The target is a tetratricopeptide repeat protein from Helicobacter pylori, possibly a single domain of it. The binding site is mostly helical, comprising Y32, E35 and their neighbors on a face that also carries further tyrosines, aliphatic side chains and a lysine.

Target sequence: AKGVQKDLKKALANFKRGCHLKDGASCVSLGYMYEAGMNVRQNEEEALNLYKKGCSLKEGSGCYNVAVMYYTGKGAPKDLDKATSYYKKGCALGFSGSCKILEVVGKKSDNLQDDAQNDTQDDTQ

Starting nanobody: QVQLQESGGGLVQAGGSLRLSCAASGSIFHNSILTWYRQAPGKQREWVATMLPGGTGVYASSVEGRFTLSRDNAKNTVYLQMNSLKPEDTAVYYCNLDQNNVEYWGQGTQVTVSS

Predicted structure:
């Protein structure tokens, strides 16, 4: 248990440093530590901000995690338009989970009362 | 690294129920996507249901209301409860795990629904 605690503290410091140095993967890892409360006080808003930073640094997993958080209303109010936009970004960056979500959501009937239904026309530009 | 094993298939009469299991040899991450597909002989693979991050299930129109996803994290297993089975549900059912940008597939389990 003491070794696990030491490893988590070292991981936290390393991810903070990496994210400060513009490593997108480090930002996403740090975001996950905040989302899960791993050796830090859980903070979903901070997790979302860190995932957004990872996404802006072209880390597809960051875009994916932002999309999931908007889709579920974690760290910010639920927003299906933003969720869809970030899923598209993650898919374009090669994160297969984002592409799979877009495929699955596209197969679901549009006659369900889904918050994303009215926003598909904005993507036709 | 992760191996998936489907189980719980079999022969059942129309109107009956089966519960399929997809057991992973390692941890299933919270942000992973687990999907059930099915394939009847001579047909293309068909999407059935997906468990999204956060545990929400999304279902194909043909199974919605009859099939339910659930998860046991301690056993690294996702379940597909299939109720009110119809002959058209007859297929080999496959689980698929998308985890950390890697896709894993099980070997499939046969479900046969007699009329």

Both chains are numbered sequentially, without an antibody numbering scheme. The rest of the target site consists of Y51, Y64, N65, V68, Y71, T72, S96, G97, K100, I101, V104 and V105 in helices, and G94 and F95 in a loop. All structures and outcomes are computed by prediction, and none is measured. Each candidate mutates the reference, the best nanobody so far, and is compared with it.

With T35->V + N96->S + N101->D, predicted binding is much weaker, and no reliable pose emerges. In the reference, CDR1 residue T35 grazes target K100, while in CDR3 N96 hydrogen-bonds to that lysine and N101 to target G94 and S96. Disturbing these polar contacts may be the cost.

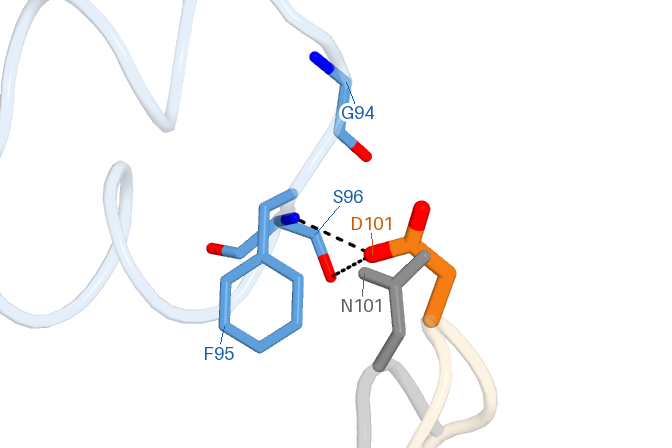
N101->D beside target G94, F95 and S96, with the old side chain gray, the new one orange and target residues blue. Here and below, any dashes link polar atoms that lie close in one sampled model; the discussion ignores those that don't recur across predictions.

I33->M + L52->Y is strongly disfavored by the calculation, which leaves the pose uncertain, in a candidate that also replaces CDR3 N96 (N96->D). Binder I33 in CDR1 packs against target Y64, G97 and I101, and L52 in CDR2 against target Y71 and I101. Longer or bulkier side chains may fit this patch poorly.

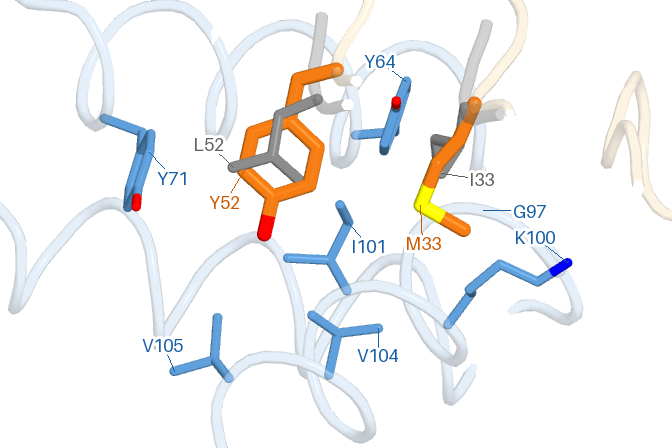
I33->M + L52->Y, overlaid on the reference pose, near target Y64, Y71 and I101.

T35->E + P53->L + D98->I comes out behind in the prediction, without a dependable pose. The candidate replaces a CDR2 proline that rests on target Y64 and V68 and removes the hydrogen bond from CDR3 D98 to target S96. The individual effects cannot be separated.

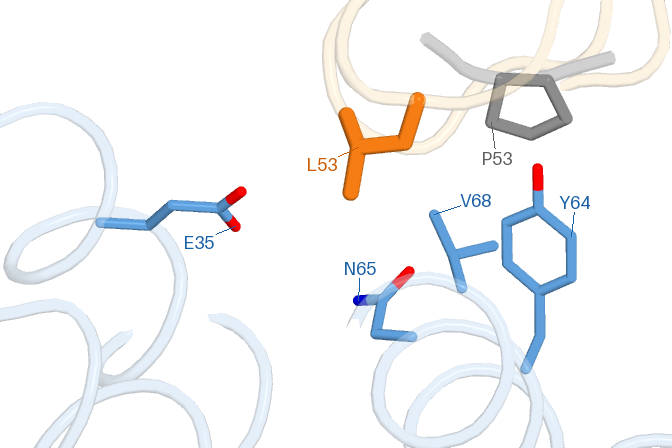
P53->L near target Y64, N65 and V68.

V58->I + N101->H + E103->Y is predicted to weaken binding greatly, and the nanobody is not placed with confidence. Binder V58 in CDR2 lies against target V104 and K108. In CDR3, tyrosine cannot reproduce the salt bridge from E103 to target K100, a plausible contributor.

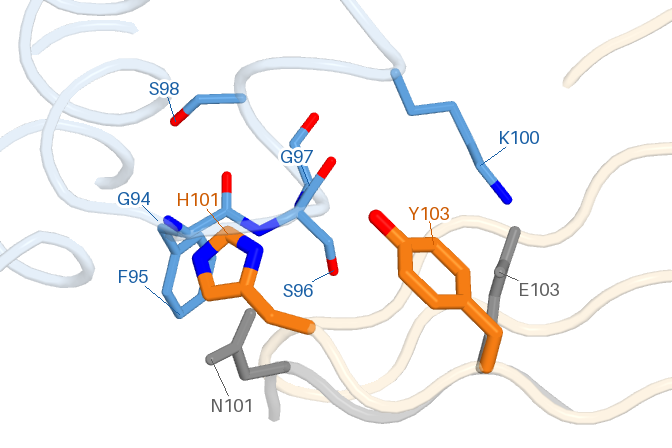
N101->H + E103->Y, overlaid on the reference pose, near target F95, S96 and K100.

H30->M + V58->E + D98->T leaves predicted binding about the same, so the reference stands. In CDR1, a glancing contact with target Y32 gives way to methionine packing on target E35. Binder E58 retains contact with target K108 but loses V104, and T98 hydrogen-bonds to target K100 instead of S96. Gains and losses may cancel.

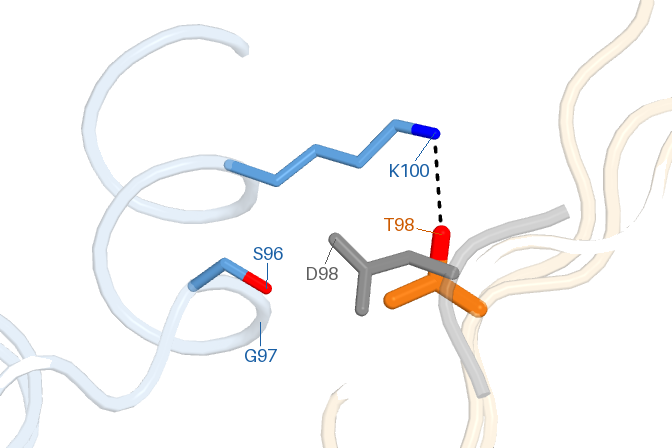
D98->T near target S96, G97 and K100.

N101->G makes little difference to the prediction and is not retained. The asparagine packs on target F95 and hydrogen-bonds to G94 and S96, whereas glycine only brushes F95 and S96. Binder P53 also shifts from target Y64 to I101. Despite its many contacts, the asparagine side chain appears dispensable.

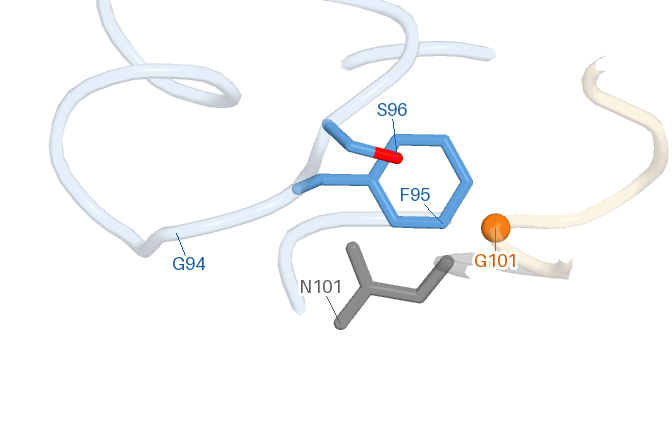
N101->G near target G94, F95 and S96.

N31->L + N96->D + E103->W is expected to hurt considerably, with no trustworthy pose. Leucine cannot make the side-chain hydrogen bond from CDR1 N31 to target N65, and both binder residues that engage target K100 are replaced. Either polar region could account for the loss.

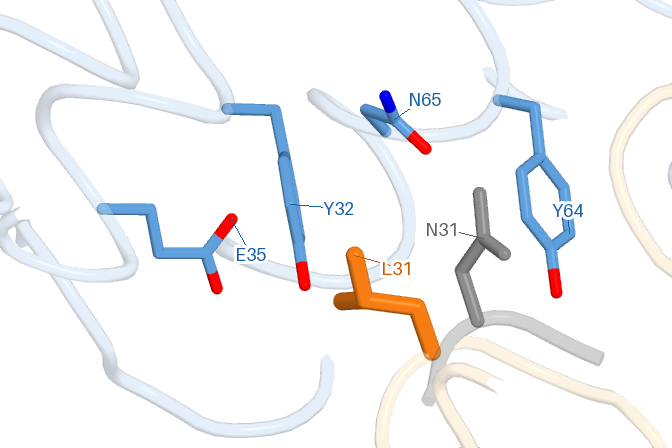
N31->L near target Y32, E35, Y64 and N65.

With N31->K + V58->I, predicted binding is stronger, and this becomes the reference. Binder K31 keeps the hydrogen bonds to target Y64 and N65, and its long, charged side chain adds a salt bridge to E35 and a hydrogen bond to Y51. Binder I58 packs on target V104. Framework residues Y37 and W47 gain contacts with target K100 and K108, respectively, while binder L52 loses target I101 and binder N101 loses target G94. The salt bridge is a possible cause, but neither mutation is tested alone.

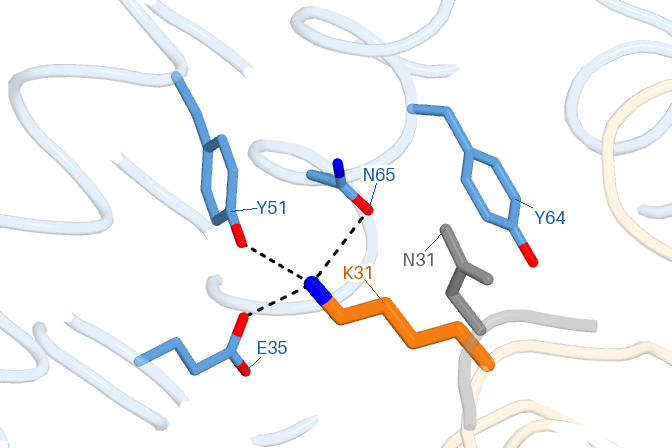
N31->K near target E35, Y51, Y64 and N65.

Y59->P + D98->G falls far behind in the prediction, and its pose is unresolved. The backbone of CDR2 Y59 hydrogen-bonds to target K108, and proline may distort that segment. Glycine at 98 removes a side chain that packs on and hydrogen-bonds to target S96.

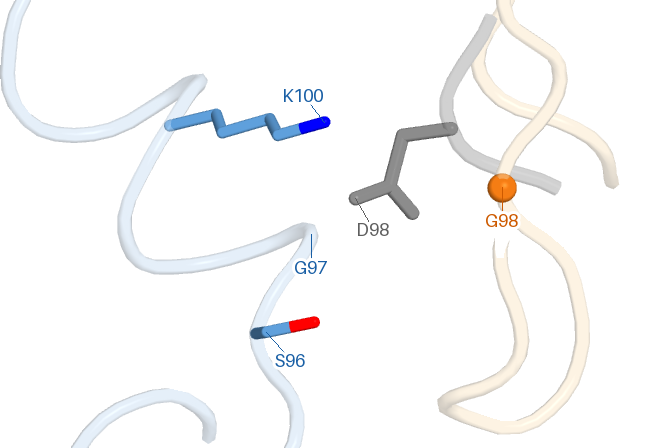
D98->G near target S96, G97 and K100.

I33->G + L52->I + D98->T is predicted to weaken binding sharply and gives no credible pose. Binder L52 contacts target Y71, D98 contacts S96, and I33 covers Y64, G97, K100 and I101. Removing the I33 side chain probably leaves a gap in the middle of the interface.

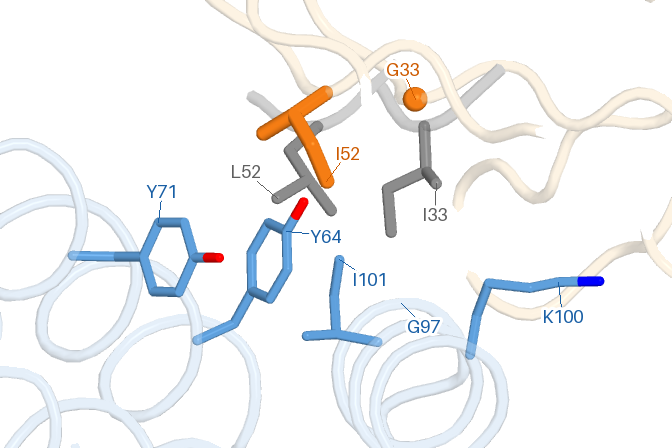
I33->G + L52->I, overlaid on the reference pose, near target Y64, Y71 and I101.

The calculation heavily disfavors I33->M + G54->N + I58->M and cannot settle on a pose. Flexible methionines replace the branched side chains resting on target I101 and V104, and CDR2 G54 acquires a side chain beside target T72. Any of these could disturb the fit.

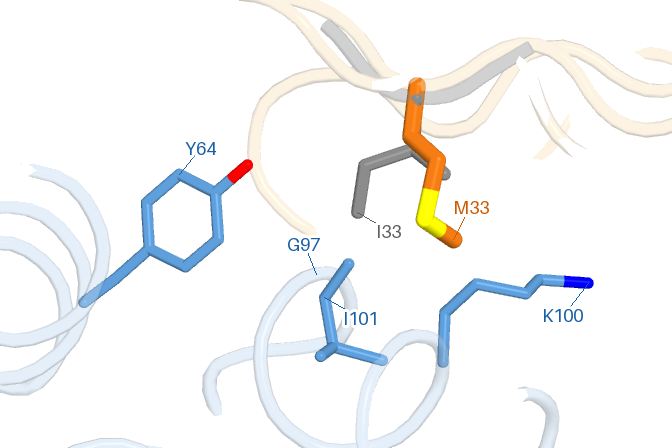
I33->M, overlaid on the reference pose, near target Y64, G97, K100 and I101.

G54->K alone makes predicted binding much weaker, with the placement left in doubt. The glycine only skims target T72, so lost contact explains little. The turn may need glycine's backbone freedom, or lysine may be crowded or repelled by target K74.

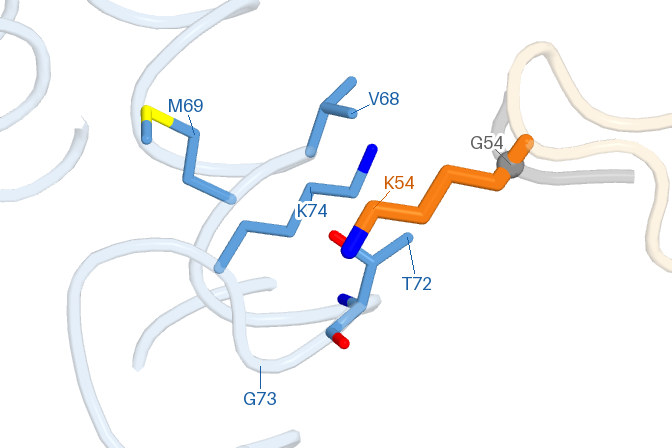
G54->K, overlaid on the reference pose, near target V68, T72 and K74.

L52->P + N101->F is expected to hurt badly, and no pose is convincing. Proline removes the leucine that packs on target Y71 and may bend CDR2. Phenylalanine puts a large ring where binder N101 hydrogen-bonds to target S96, and bulk there may be less tolerable than glycine.

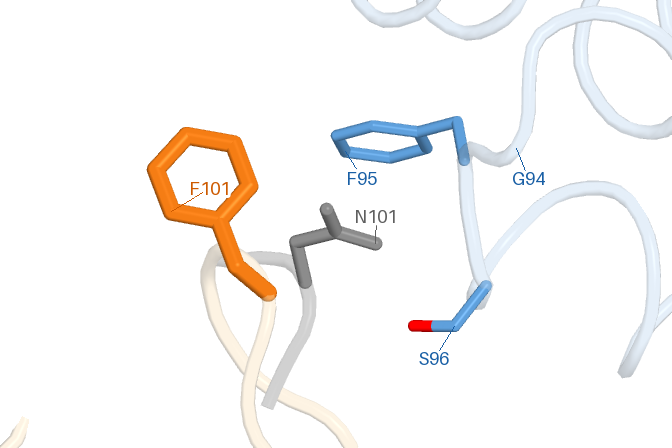
N101->F, overlaid on the reference pose, near target G94, F95 and S96.

F29->Y comes out ahead in the prediction and is carried forward. This CDR1 phenylalanine has no persistent target contact, and tyrosine, with its added hydroxyl, only grazes target Y32 and N65. Such light contacts do not clearly explain the gain.

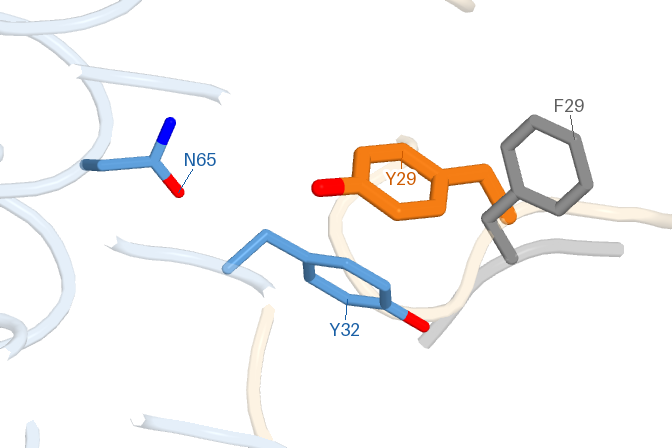
F29->Y near target Y32 and N65.

K31->N + S32->P + D98->E is predicted to strengthen binding and becomes the reference. Restored binder N31 gives up the salt bridge to target E35, but keeps the hydrogen bonds to Y64 and N65 and packs on Y64 and V68. Binder H30 now hydrogen-bonds to target E35. Binder position 32 makes no steady contact before or after, though proline may stiffen CDR1. Binder E98, one methylene longer than aspartate, keeps the bonds to target S96 and G97 and reaches K100 for packing and a salt bridge. Binder N101 regains target G94, while binder Y37 loses target K100 and binder W47 and Y59 lose K108. The credit cannot be divided among the mutations.

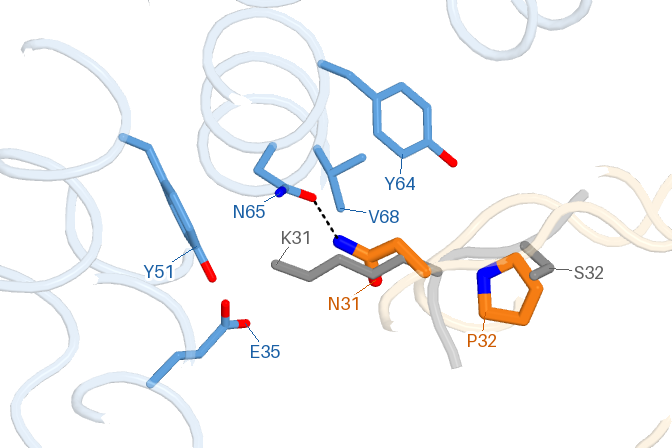
K31->N + S32->P near target E35, Y64, N65 and V68.

I33->R + N100->R gives far weaker predicted binding and an unreliable pose. Binder N100 in CDR3 has only marginal contact with target F95. Arginine at 33 would bring positive charge into a largely nonpolar patch beside target K100, the likelier problem.

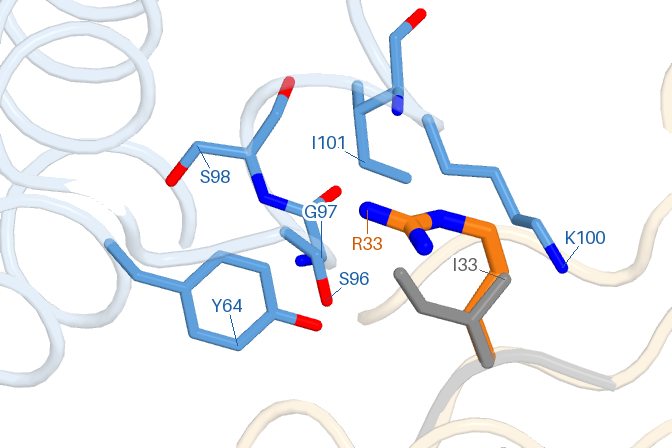
I33->R, overlaid on the reference pose, near target Y64, K100 and I101.

G54->R + N100->H is strongly disfavored by the calculation, again without a secure pose. Both original residues lie at the margin, by target T72 and F95 respectively. The result agrees with G54->K, suggesting that binder position 54 does not accept a long, basic side chain.

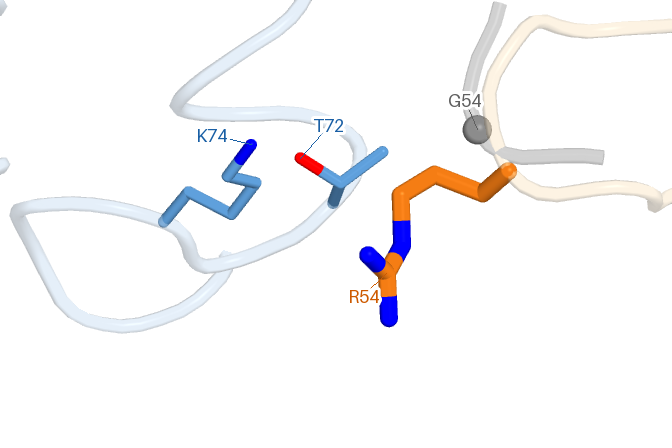
G54->R, overlaid on the reference pose, near target T72 and K74.

L52->I is favored by the calculation and is kept. Both isomers pack on target Y71 and I101, and binder E98 loses its packing on target K100, so the contacts do not account for the gain. Branching nearer the backbone may fit better. The earlier loss with I33->G + L52->I + D98->T therefore probably arises from the other mutations.

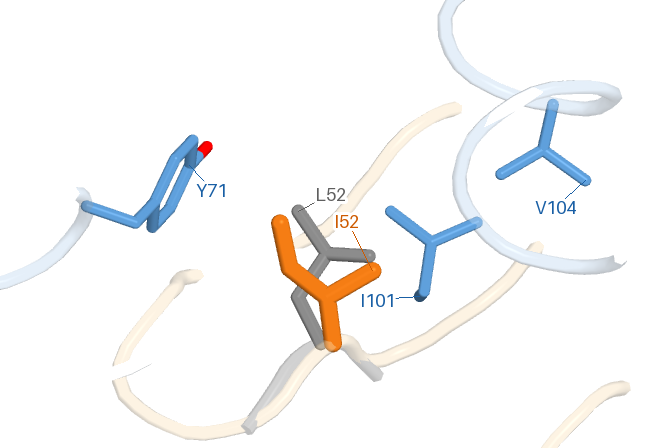
L52->I near target Y71, I101 and V104.

This candidate is the best overall. It differs from the start by F29->Y + S32->P + L52->I + V58->I + D98->E, and has much stronger predicted binding and a confidently modelled interface.

Final nanobody: QVQLQESGGGLVQAGGSLRLSCAASGSIYHNPILTWYRQAPGKQREWVATMIPGGTGIYASSVEGRFTLSRDNAKNTVYLQMNSLKPEDTAVYYCNLEQNNVEYWGQGTQVTVSS

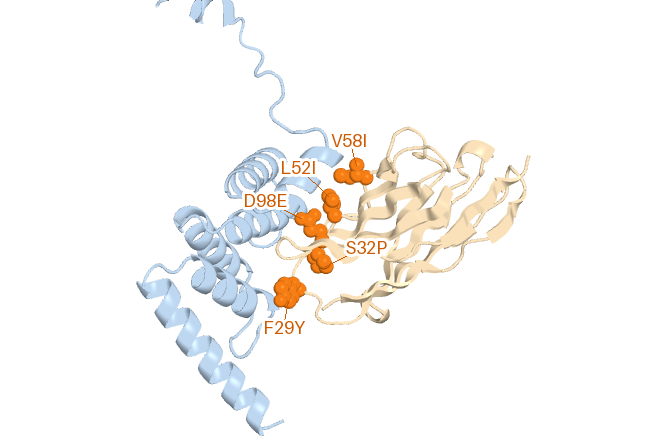
The final complex, with the target pale blue, the binder pale orange and side chains that differ from the start as orange spheres.

The predictions favor a compact hydrophobic center with polar contacts on either side. Binder I33, I52, P53 and I58, supported by W47 and T50, cover target Y64, V68, Y71, I101, V104 and V105. On one side, binder H30 engages target E35, and asparagine or lysine at 31 hydrogen-bonds to target Y64 and N65, with tyrosine preferred to phenylalanine at binder position 29. On the other, binder N96, E98 and E103 offer amide and acidic groups to target K100, and E98 also bonds to S96 and G97. Binder position 101 accepts asparagine or glycine.

The clearest change to avoid is a long, basic side chain in place of binder G54. The predictions also disfavor every candidate that replaces binder I33, N96 or E103, or puts tyrosine or proline at 52, although these changes appear only in combination with others.